# Substitutions in a minibinder against a DUF6036 domain-containing protein

The target is a DUF6036 domain-containing protein: MDFKRIFSELNKRDIKYLVAGGIAVNLYGFVRATSDLDIMLRMSDENVGKLMQLFQELGFKPRVPVNIHDFADKSKRGKWIKEKGMIVFSVYNPKNEMEGIDIMIEEFIDFNKAYEKRVTLMNQGVKVPVVSIEDLIRLKVHAGRVRDLSDVEALKEIINASKKGK

The starting binder: MSLKKQLKNLQQAFQMFQDQFKFVLQIMEYHPIEDPDAESTIEPSPNGDGEVPRYAPKTIKAYVKEYKRQAKEFRKRIKKLKKKVAAQ

Co-folded model of the target and the binder:
Amino acid sequence: MDFKRIFSELNKRDIKYLVAGGIAVNLYGFVRATSDLDIMLRMSDENVGKLMQLFQELGFKPRVPVNIHDFADKSKRGKWIKEKGMIVFSVYNPKNEMEGIDIMIEEFIDFNKAYEKRVTLMNQGVKVPVVSIEDLIRLKVHAGRVRDLSDVEALKEIINASKKGK
Amino acid sequence: MSLKKQLKNLQQAFQMFQDQFKFVLQIMEYHPIEDPDAESTIEPSPNGDGEVPRYAPKTIKAYVKEYKRQAKEFRKRIKKLKKKVAAQ
């Protein structure tokens, strides 16, 4: 996956997002092999629409058999979330099926508040906005899988080490 | 799933892991702490633009060491699966 290109394109279109999941864990210093890029997204029709257009231009396809632009419609995506229990909207590269991007649907975290607390990193002139370590822990506790709880322990150790250094 | 498809998937997963490592290492090297005895930190951005992590040399070294360990395991798994595919 060309991470630099993806983040450059996201930023160029002024798409509001936050890096989360396994990539965020790695950025906090803990090695995790991950299959997908996980992001939180501002769930406005305008912002989601920009991302769906970018995915179409990059040749990414939805993993579920839907029109990708329907996710940009608040009424339609709300139906998928409420009636089908959708907790993630996933796209993949048909030329490399292990290249996936997951949009996390997190109703318990206010995106605008999480965005204010973001950690902003740089890669060769490209900004990479990442969820705060506290919000990353909240996301992983809520998910509650064995790997997520292991990540929570590692992230708490990083917080404790930072407190000792102050 | 066929052995050939399993091999392709494993090779693609390893490529994703390598791409992830390169991307993260570049970020760590952009945000270093030069003091070899310091701990990694998360600090207020000098531009008032949230917080930014700073990476101690020992953090970067540990990250590279663990990557190399896991990359070796990927190569071992790929080698074994290639032998199985060749034996069909």

All structures and outcomes here are computational predictions, untested by experiment.

## Variant 1: Q20→L, P32→G

Binder Q20, in helix 1, lies against target F3, I23 and N26, hydrogen-bonding to N26 and the backbone of R32 and T34. Binder P32, in a loop, makes no steady contact.

According to the model, these substitutions increase binding, and the variant becomes the incumbent, the design on which further changes are made. L20 keeps the packing without the hydrogen bonds. Leucine may suit this partly nonpolar site, but its effect cannot be separated from the glycine's.

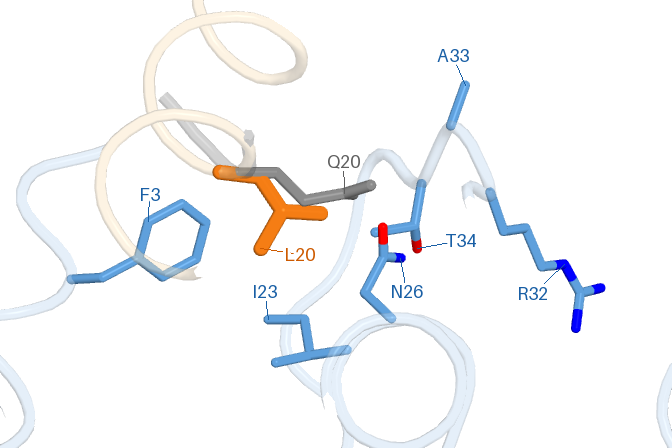
Q20→L near target F3, I23 and N26, with the old side chain gray, the new one orange and target residues blue. Each close-up shows one of several predicted models, with close polar atoms joined by dashes; some don't hold up in repeat predictions, and the text doesn't count them.

## Variant 2: L20→K, F23→Y

Binder L20 touches target F3, I23 and N26. One turn along, F23 meets target F3, K4, F7, N123 and V128.

Binding probably deteriorates sharply, and the incumbent stays. The model cannot place this binder reliably, leaving no contacts to interpret. Burying a charge or a hydroxyl among nonpolar groups is a plausible cost.

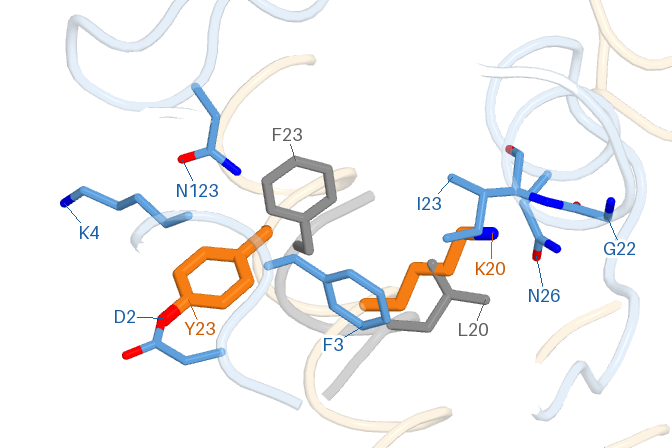
L20→K and F23→Y, overlaid on the incumbent's pose, near target F3, I23 and N123.

## Variant 3: Q26→Y, Y55→F

Binder Q26, in helix 1, hydrogen-bonds to target N123, and the binder's loop residue Y55 to the backbone of target L27.

The prediction is essentially unchanged binding, so neither substitution is kept. Y26 rests against target N123 and Q124, and F55 against target Y28. The lost hydrogen bonds may be worth little, or the new packing may offset them.

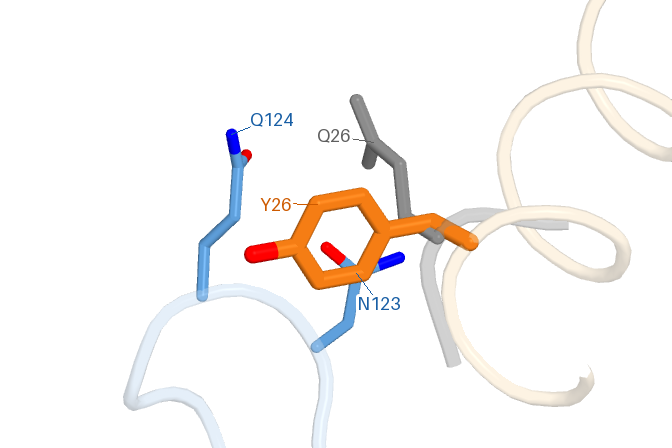
Q26→Y beside target N123 and Q124.

## Variant 4: F17→Y, F23→D, E51→S, Y55→Q

In helix 1, F17 covers target V31 and A33, and F23 sits among target F3, F7 and V128. Binder E51, in strand 2, grazes target R118 to T120, while Y55 bonds to the backbone of target L27.

Predicted binding falls far below the incumbent's, and no dependable complex emerges. Placing aspartate in a hydrophobic site is a likely cause, although the other substitutions may contribute.

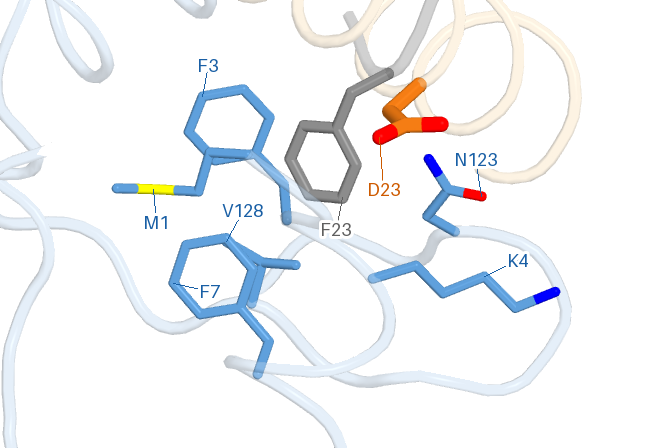
F23→D, overlaid on the incumbent's pose, near target F3, F7 and V128.

## Variant 5: F17→D, I27→F, Y30→Q, Y67→W

Along helix 1, F17 contacts target V31 and A33, I27 contacts target L27, L121 and N123, and Y30 contacts target M122. Binder Y67, in helix 2, skims target V31.

As modelled, the combination appears to impair binding and is dropped. D17 makes little contact, F27 reaches target V126 and V128 but leaves L27, Q30 shifts to target N123, and W67 stays peripheral. Binder F23 and Q26 lose their hydrogen bonds to target N123. Lost nonpolar cover at 17 or crowding at 27 could be responsible.

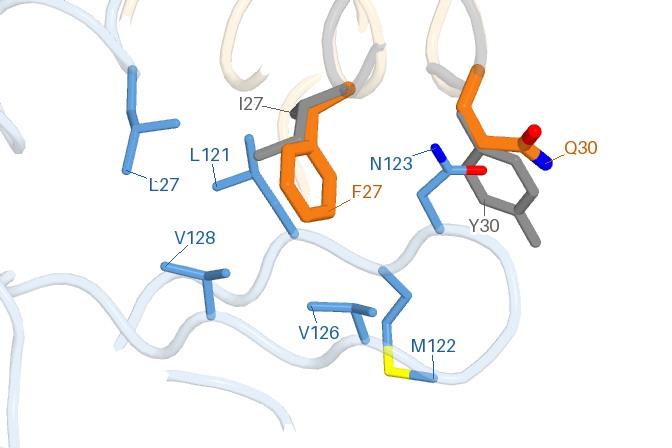
I27→F and Y30→Q near target L27, L121, M122 and N123.

## Variant 6: N9→Q, M16→N

Earlier in helix 1, binder N9 touches target M98, and M16 lies across target M1, F3, S35 and D36.

This variant is expected to bind about as strongly as the incumbent, which remains. Q9 still meets target M98, while N16 hydrogen-bonds to the backbone of target M1 and M98. These polar contacts may compensate for methionine's lost packing.

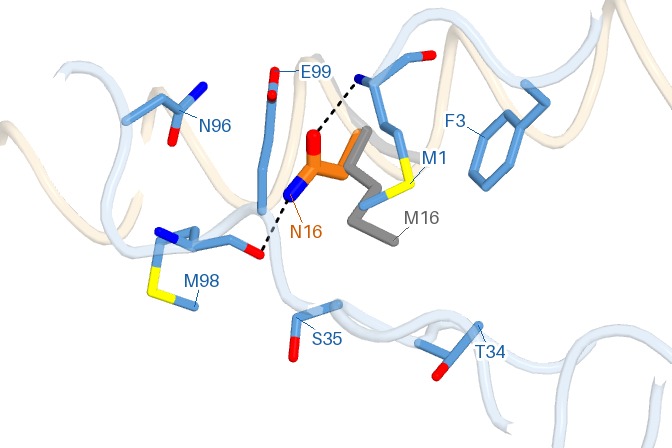
M16→N near target M1, F3 and M98.

## Variant 7: Q12→F, Y63→K

Binder Q12, in helix 1, rests on target N96 and M98. From helix 2, Y63 hydrogen-bonds to target N26 and covers the target's G29, F30 and V31.

According to the model, the pair decreases binding, and it is discarded. F12 keeps the same partners. K63 hydrogen-bonds to target N26 and the F30 backbone but loses the ring's packing, and binder L20 loses contact with target N26. Lysine's charge may be awkward here, or phenylalanine may suit position 12 poorly.

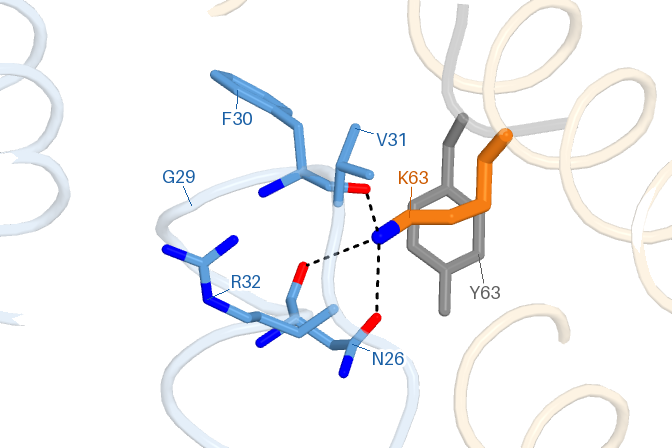
Y63→K beside target N26, G29, F30 and V31.

## Variant 8: M16→S, L20→F, F23→A, M28→L

Binder M16, L20 and F23 line one face of helix 1, all touching target F3. Binder M28 only brushes target N26 and G29.

Binding probably deteriorates greatly, so the incumbent stands. S16 retains only target S35, and A23 only target F3. F20 spreads toward target T34, S35 and D36, while L28 remains marginal. Vacating the site beside target F7 and V128 seems costly, though the added bulk at 20 may also matter.

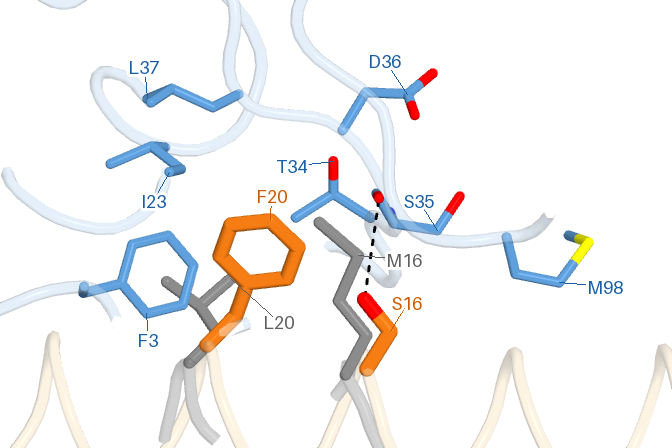
L20→F and M16→S near target F3, I23, S35 and D36.

## Variant 9: N9→V, I27→V, Y63→A, F74→Y

Binder N9 touches target M98, and I27 touches target L27, L121 and N123. In helix 2, Y63 engages target N26 and G29 to V31, and F74 meets target A33.

The predicted effect on binding is negligible, and nothing carries forward. V9, V27 and Y74 keep their partners, whereas A63 hardly reaches the target. The ring at 63 thus looks dispensable in this setting, perhaps because binder F17 and F21 gain contacts with target R32 and V31, respectively.

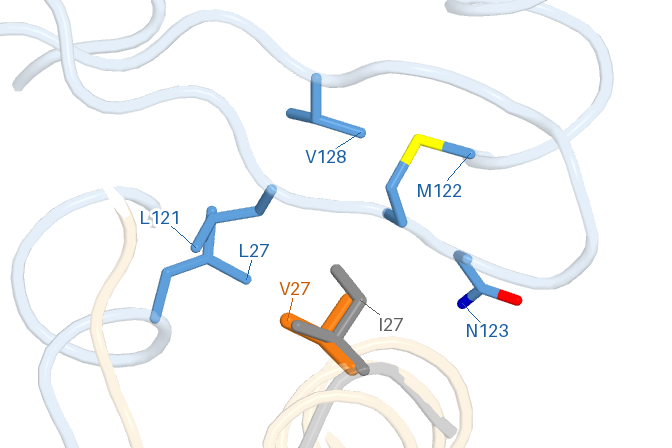
I27→V among target L27, L121 and N123.

## Variant 10: L20→Q, I27→T

Binder L20 sits against target F3, I23 and N26, and I27 against target L27, L121 and N123.

The computation places this variant level with the incumbent, which is retained. Q20 regains hydrogen bonds to target N26 and the R32 backbone. T27 still touches target L27 and L121 and now bonds to N123. Neutral polar groups seem acceptable when they find partners, which cautions against crediting leucine alone for variant 1.

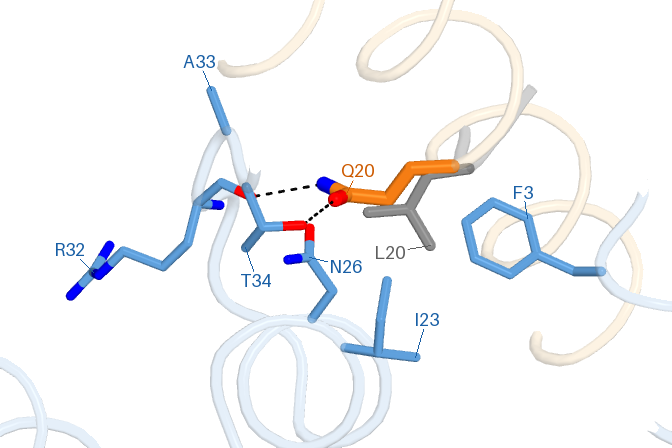
L20→Q near target F3, I23, N26 and R32.

## Variant 11: Y30→F, Y67→V

Binder Y30 leans on target M122, and Y67 lightly contacts target V31.

The modelled pair appears to leave binding unaffected and is not adopted. Binder F30 preserves the contact with target M122, suggesting that the hydroxyl adds little. V67 settles against target V31 without evident benefit.

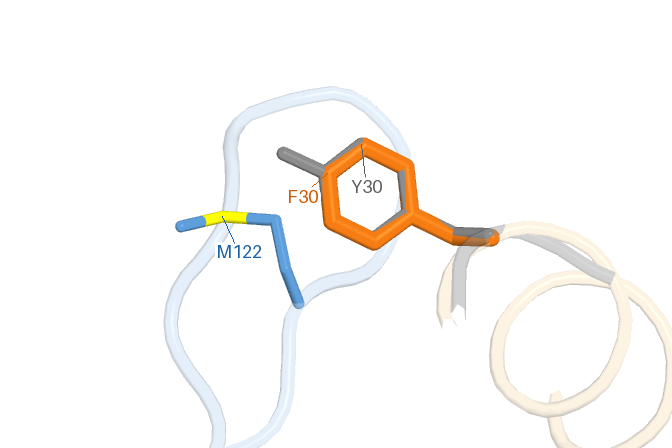
Y30→F beside target M122.

## Variant 12: M16→Y, H31→F, D49→I, Y63→H

Binder M16 touches target M1, F3, S35 and D36. H31, late in helix 1, meets target L121 and bonds to the M122 backbone. The binder's loop residue D49 forms a salt bridge with target R118, and Y63 engages target N26 and G29 to V31.

This variant is expected to bind much like the incumbent, which stays. Y16 makes broader contact and bonds to the backbone of target L37. F31 and H63 keep some packing without hydrogen bonds, and I49 forfeits the salt bridge. Gains and losses may cancel.

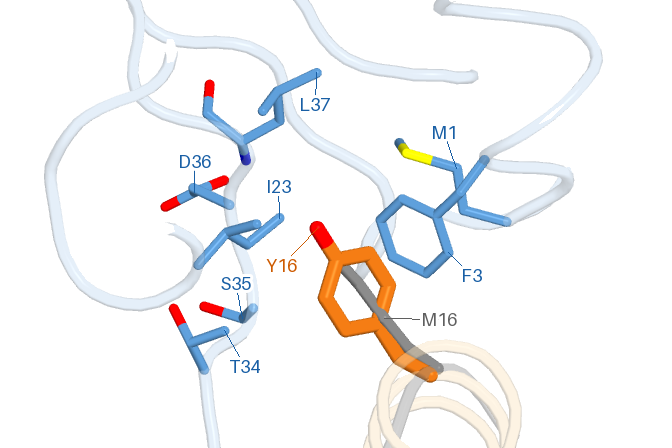
M16→Y near target M1, F3, D36 and L37.

## Variant 13: M16→S, Q26→H

Binder M16 spans target M1, F3, S35 and D36, while Q26 hydrogen-bonds to target N123.

According to the model, binding is about the same, and the incumbent holds. S16 touches only target S35, and H26 just grazes target N123 and Q124. Neither original side chain seems essential, so the large drop in variant 8 is unlikely to reflect M16→S alone.

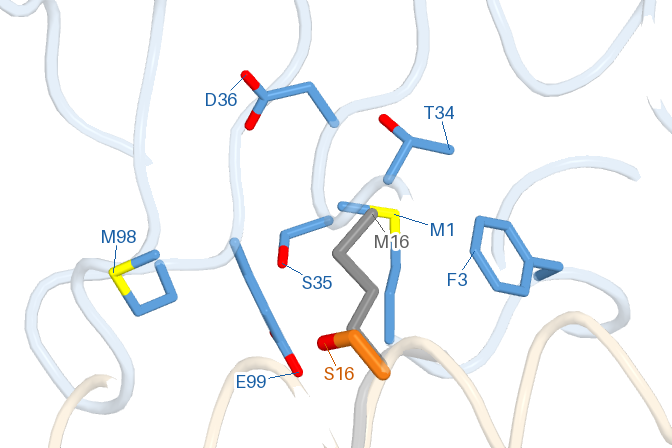
M16→S near target M1, F3, S35 and D36.

## Variant 14: F23→R, Y55→F

Binder F23 occupies the site lined by target F3, F7 and V128, and Y55 bonds to the backbone of target L27.

Binding probably deteriorates severely, and the pair is rejected. No reliable bound arrangement is found. Since Y55→F is tolerated in variant 3, suspicion falls on arginine, whose charge would be poorly accommodated among these nonpolar residues.

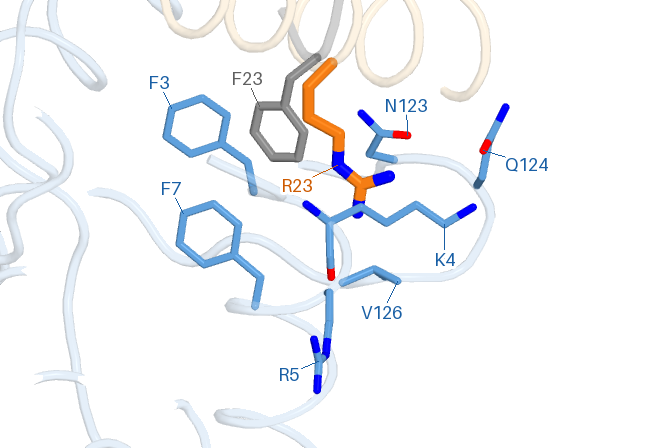
F23→R, overlaid on the incumbent's pose, near target F3, K4, F7 and N123.

## Variant 15: Q26→N, H31→Y

Binder Q26 hydrogen-bonds to target N123. Binder H31 touches target L121 and bonds to the M122 backbone.

The prediction is no appreciable change in binding, so the incumbent continues. Y31 reproduces histidine's interactions, plausibly because it too combines a ring with a polar group. The shorter asparagine at 26 loses its hydrogen bond at little apparent cost.

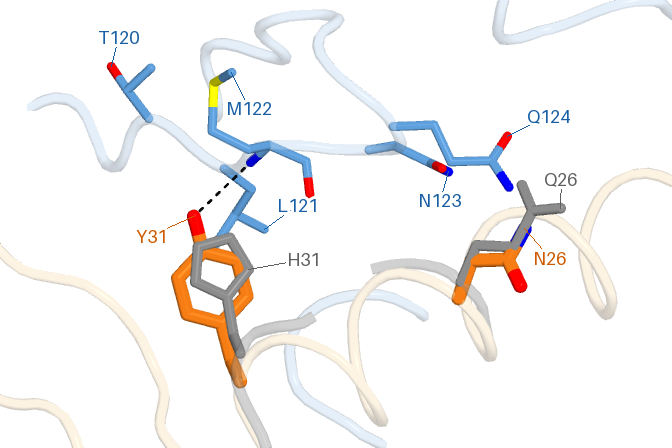
H31→Y and Q26→N along target L121, M122 and N123.

## Variant 16: M16→F, Q26→E, Y30→E, P53→M

Binder M16 contacts target M1, F3, S35 and D36, Q26 bonds to target N123, and Y30 rests on target M122. In strand 2, P53 meets target Y28, V119 and L121.

Predicted binding rises above the incumbent's, and this variant takes its place. F16 adds target I23 and T34 to methionine's contacts. E26 keeps the bond to target N123, E30 bonds to the backbone of target Q124, and M53 retains only target Y28. Fuller packing at 16 or the new bond at 30 may help. Neither is isolated, and tyrosine's broad contact in variant 12 comes with no net gain.

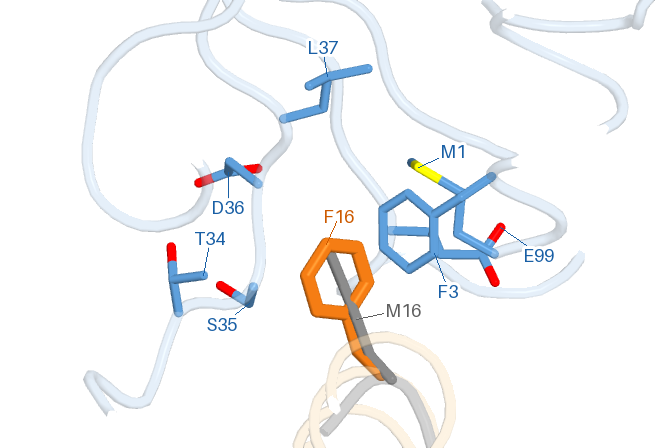
M16→F near target M1, F3, T34, S35 and D36.

## Variant 17: F23→I, I27→Q

In the new incumbent, F23 contacts target F3, F7, N123 and V128, and I27 contacts target L27, L121 and N123.

As modelled, the pair appears to impair binding and is not kept. I23 no longer reaches target F7 or V128, Q27 touches only target L121, and binder H31 loses its packing. Hydrophobicity without a ring's reach may be insufficient at 23, though the glutamine could share the blame.

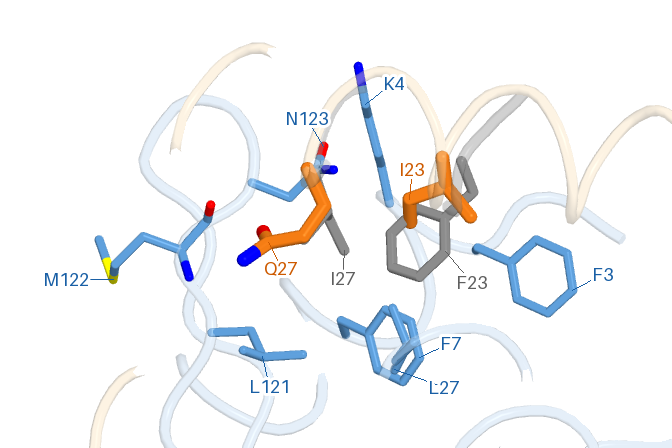
F23→I and I27→Q near target F3, F7, L27 and L121.

## What the target asks of a binder

The best design is variant 16, predicted to bind far better than the start. It carries M16→F, Q20→L, Q26→E, Y30→E, P32→G and P53→M.

Its sequence: MSLKKQLKNLQQAFQFFQDLFKFVLEIMEEHGIEDPDAESTIEPSPNGDGEVMRYAPKTIKAYVKEYKRQAKEFRKRIKKLKKKVAAQ

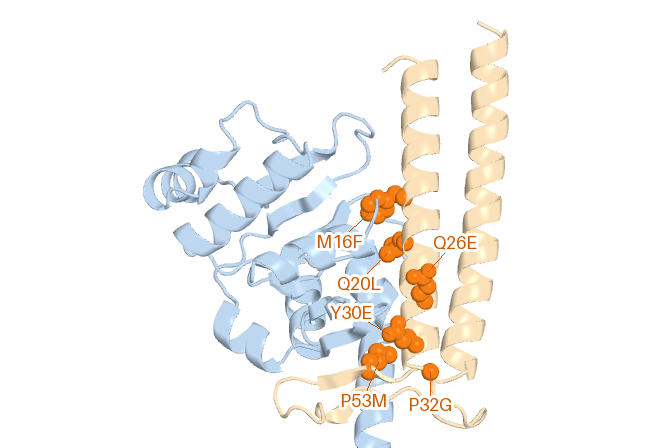
The whole final complex, with the target pale blue, the binder pale orange and side chains that differ from the start as orange spheres.

The predictions favor an interface carried by one face of helix 1, through binder positions 16, 20, 23 and 27. Because every variant combines substitutions, preferences at single positions remain inferences. The clearest is phenylalanine at 23, against target F3, F7 and V128: every variant replacing it fares worse, whether with tyrosine, a smaller side chain or a charged one.

Around this anchor, the predictions favor medium-sized, uncharged residues: leucine or glutamine at 20, and the β-branched isoleucine, valine or threonine at 27. Position 16 is permissive, with phenylalanine in the best design. That design also keeps F17 over target V31 and A33, and a ring at 31 beside target L121. Binder positions 26, 30 and 63 accept varied side chains, and several hydrogen bonds can be lost without a net penalty.

The changes to avoid, on these predictions, are charge at 17, 20 or 23, aromatic bulk at 20 or 27, and the pairing of Q12→F with Y63→K.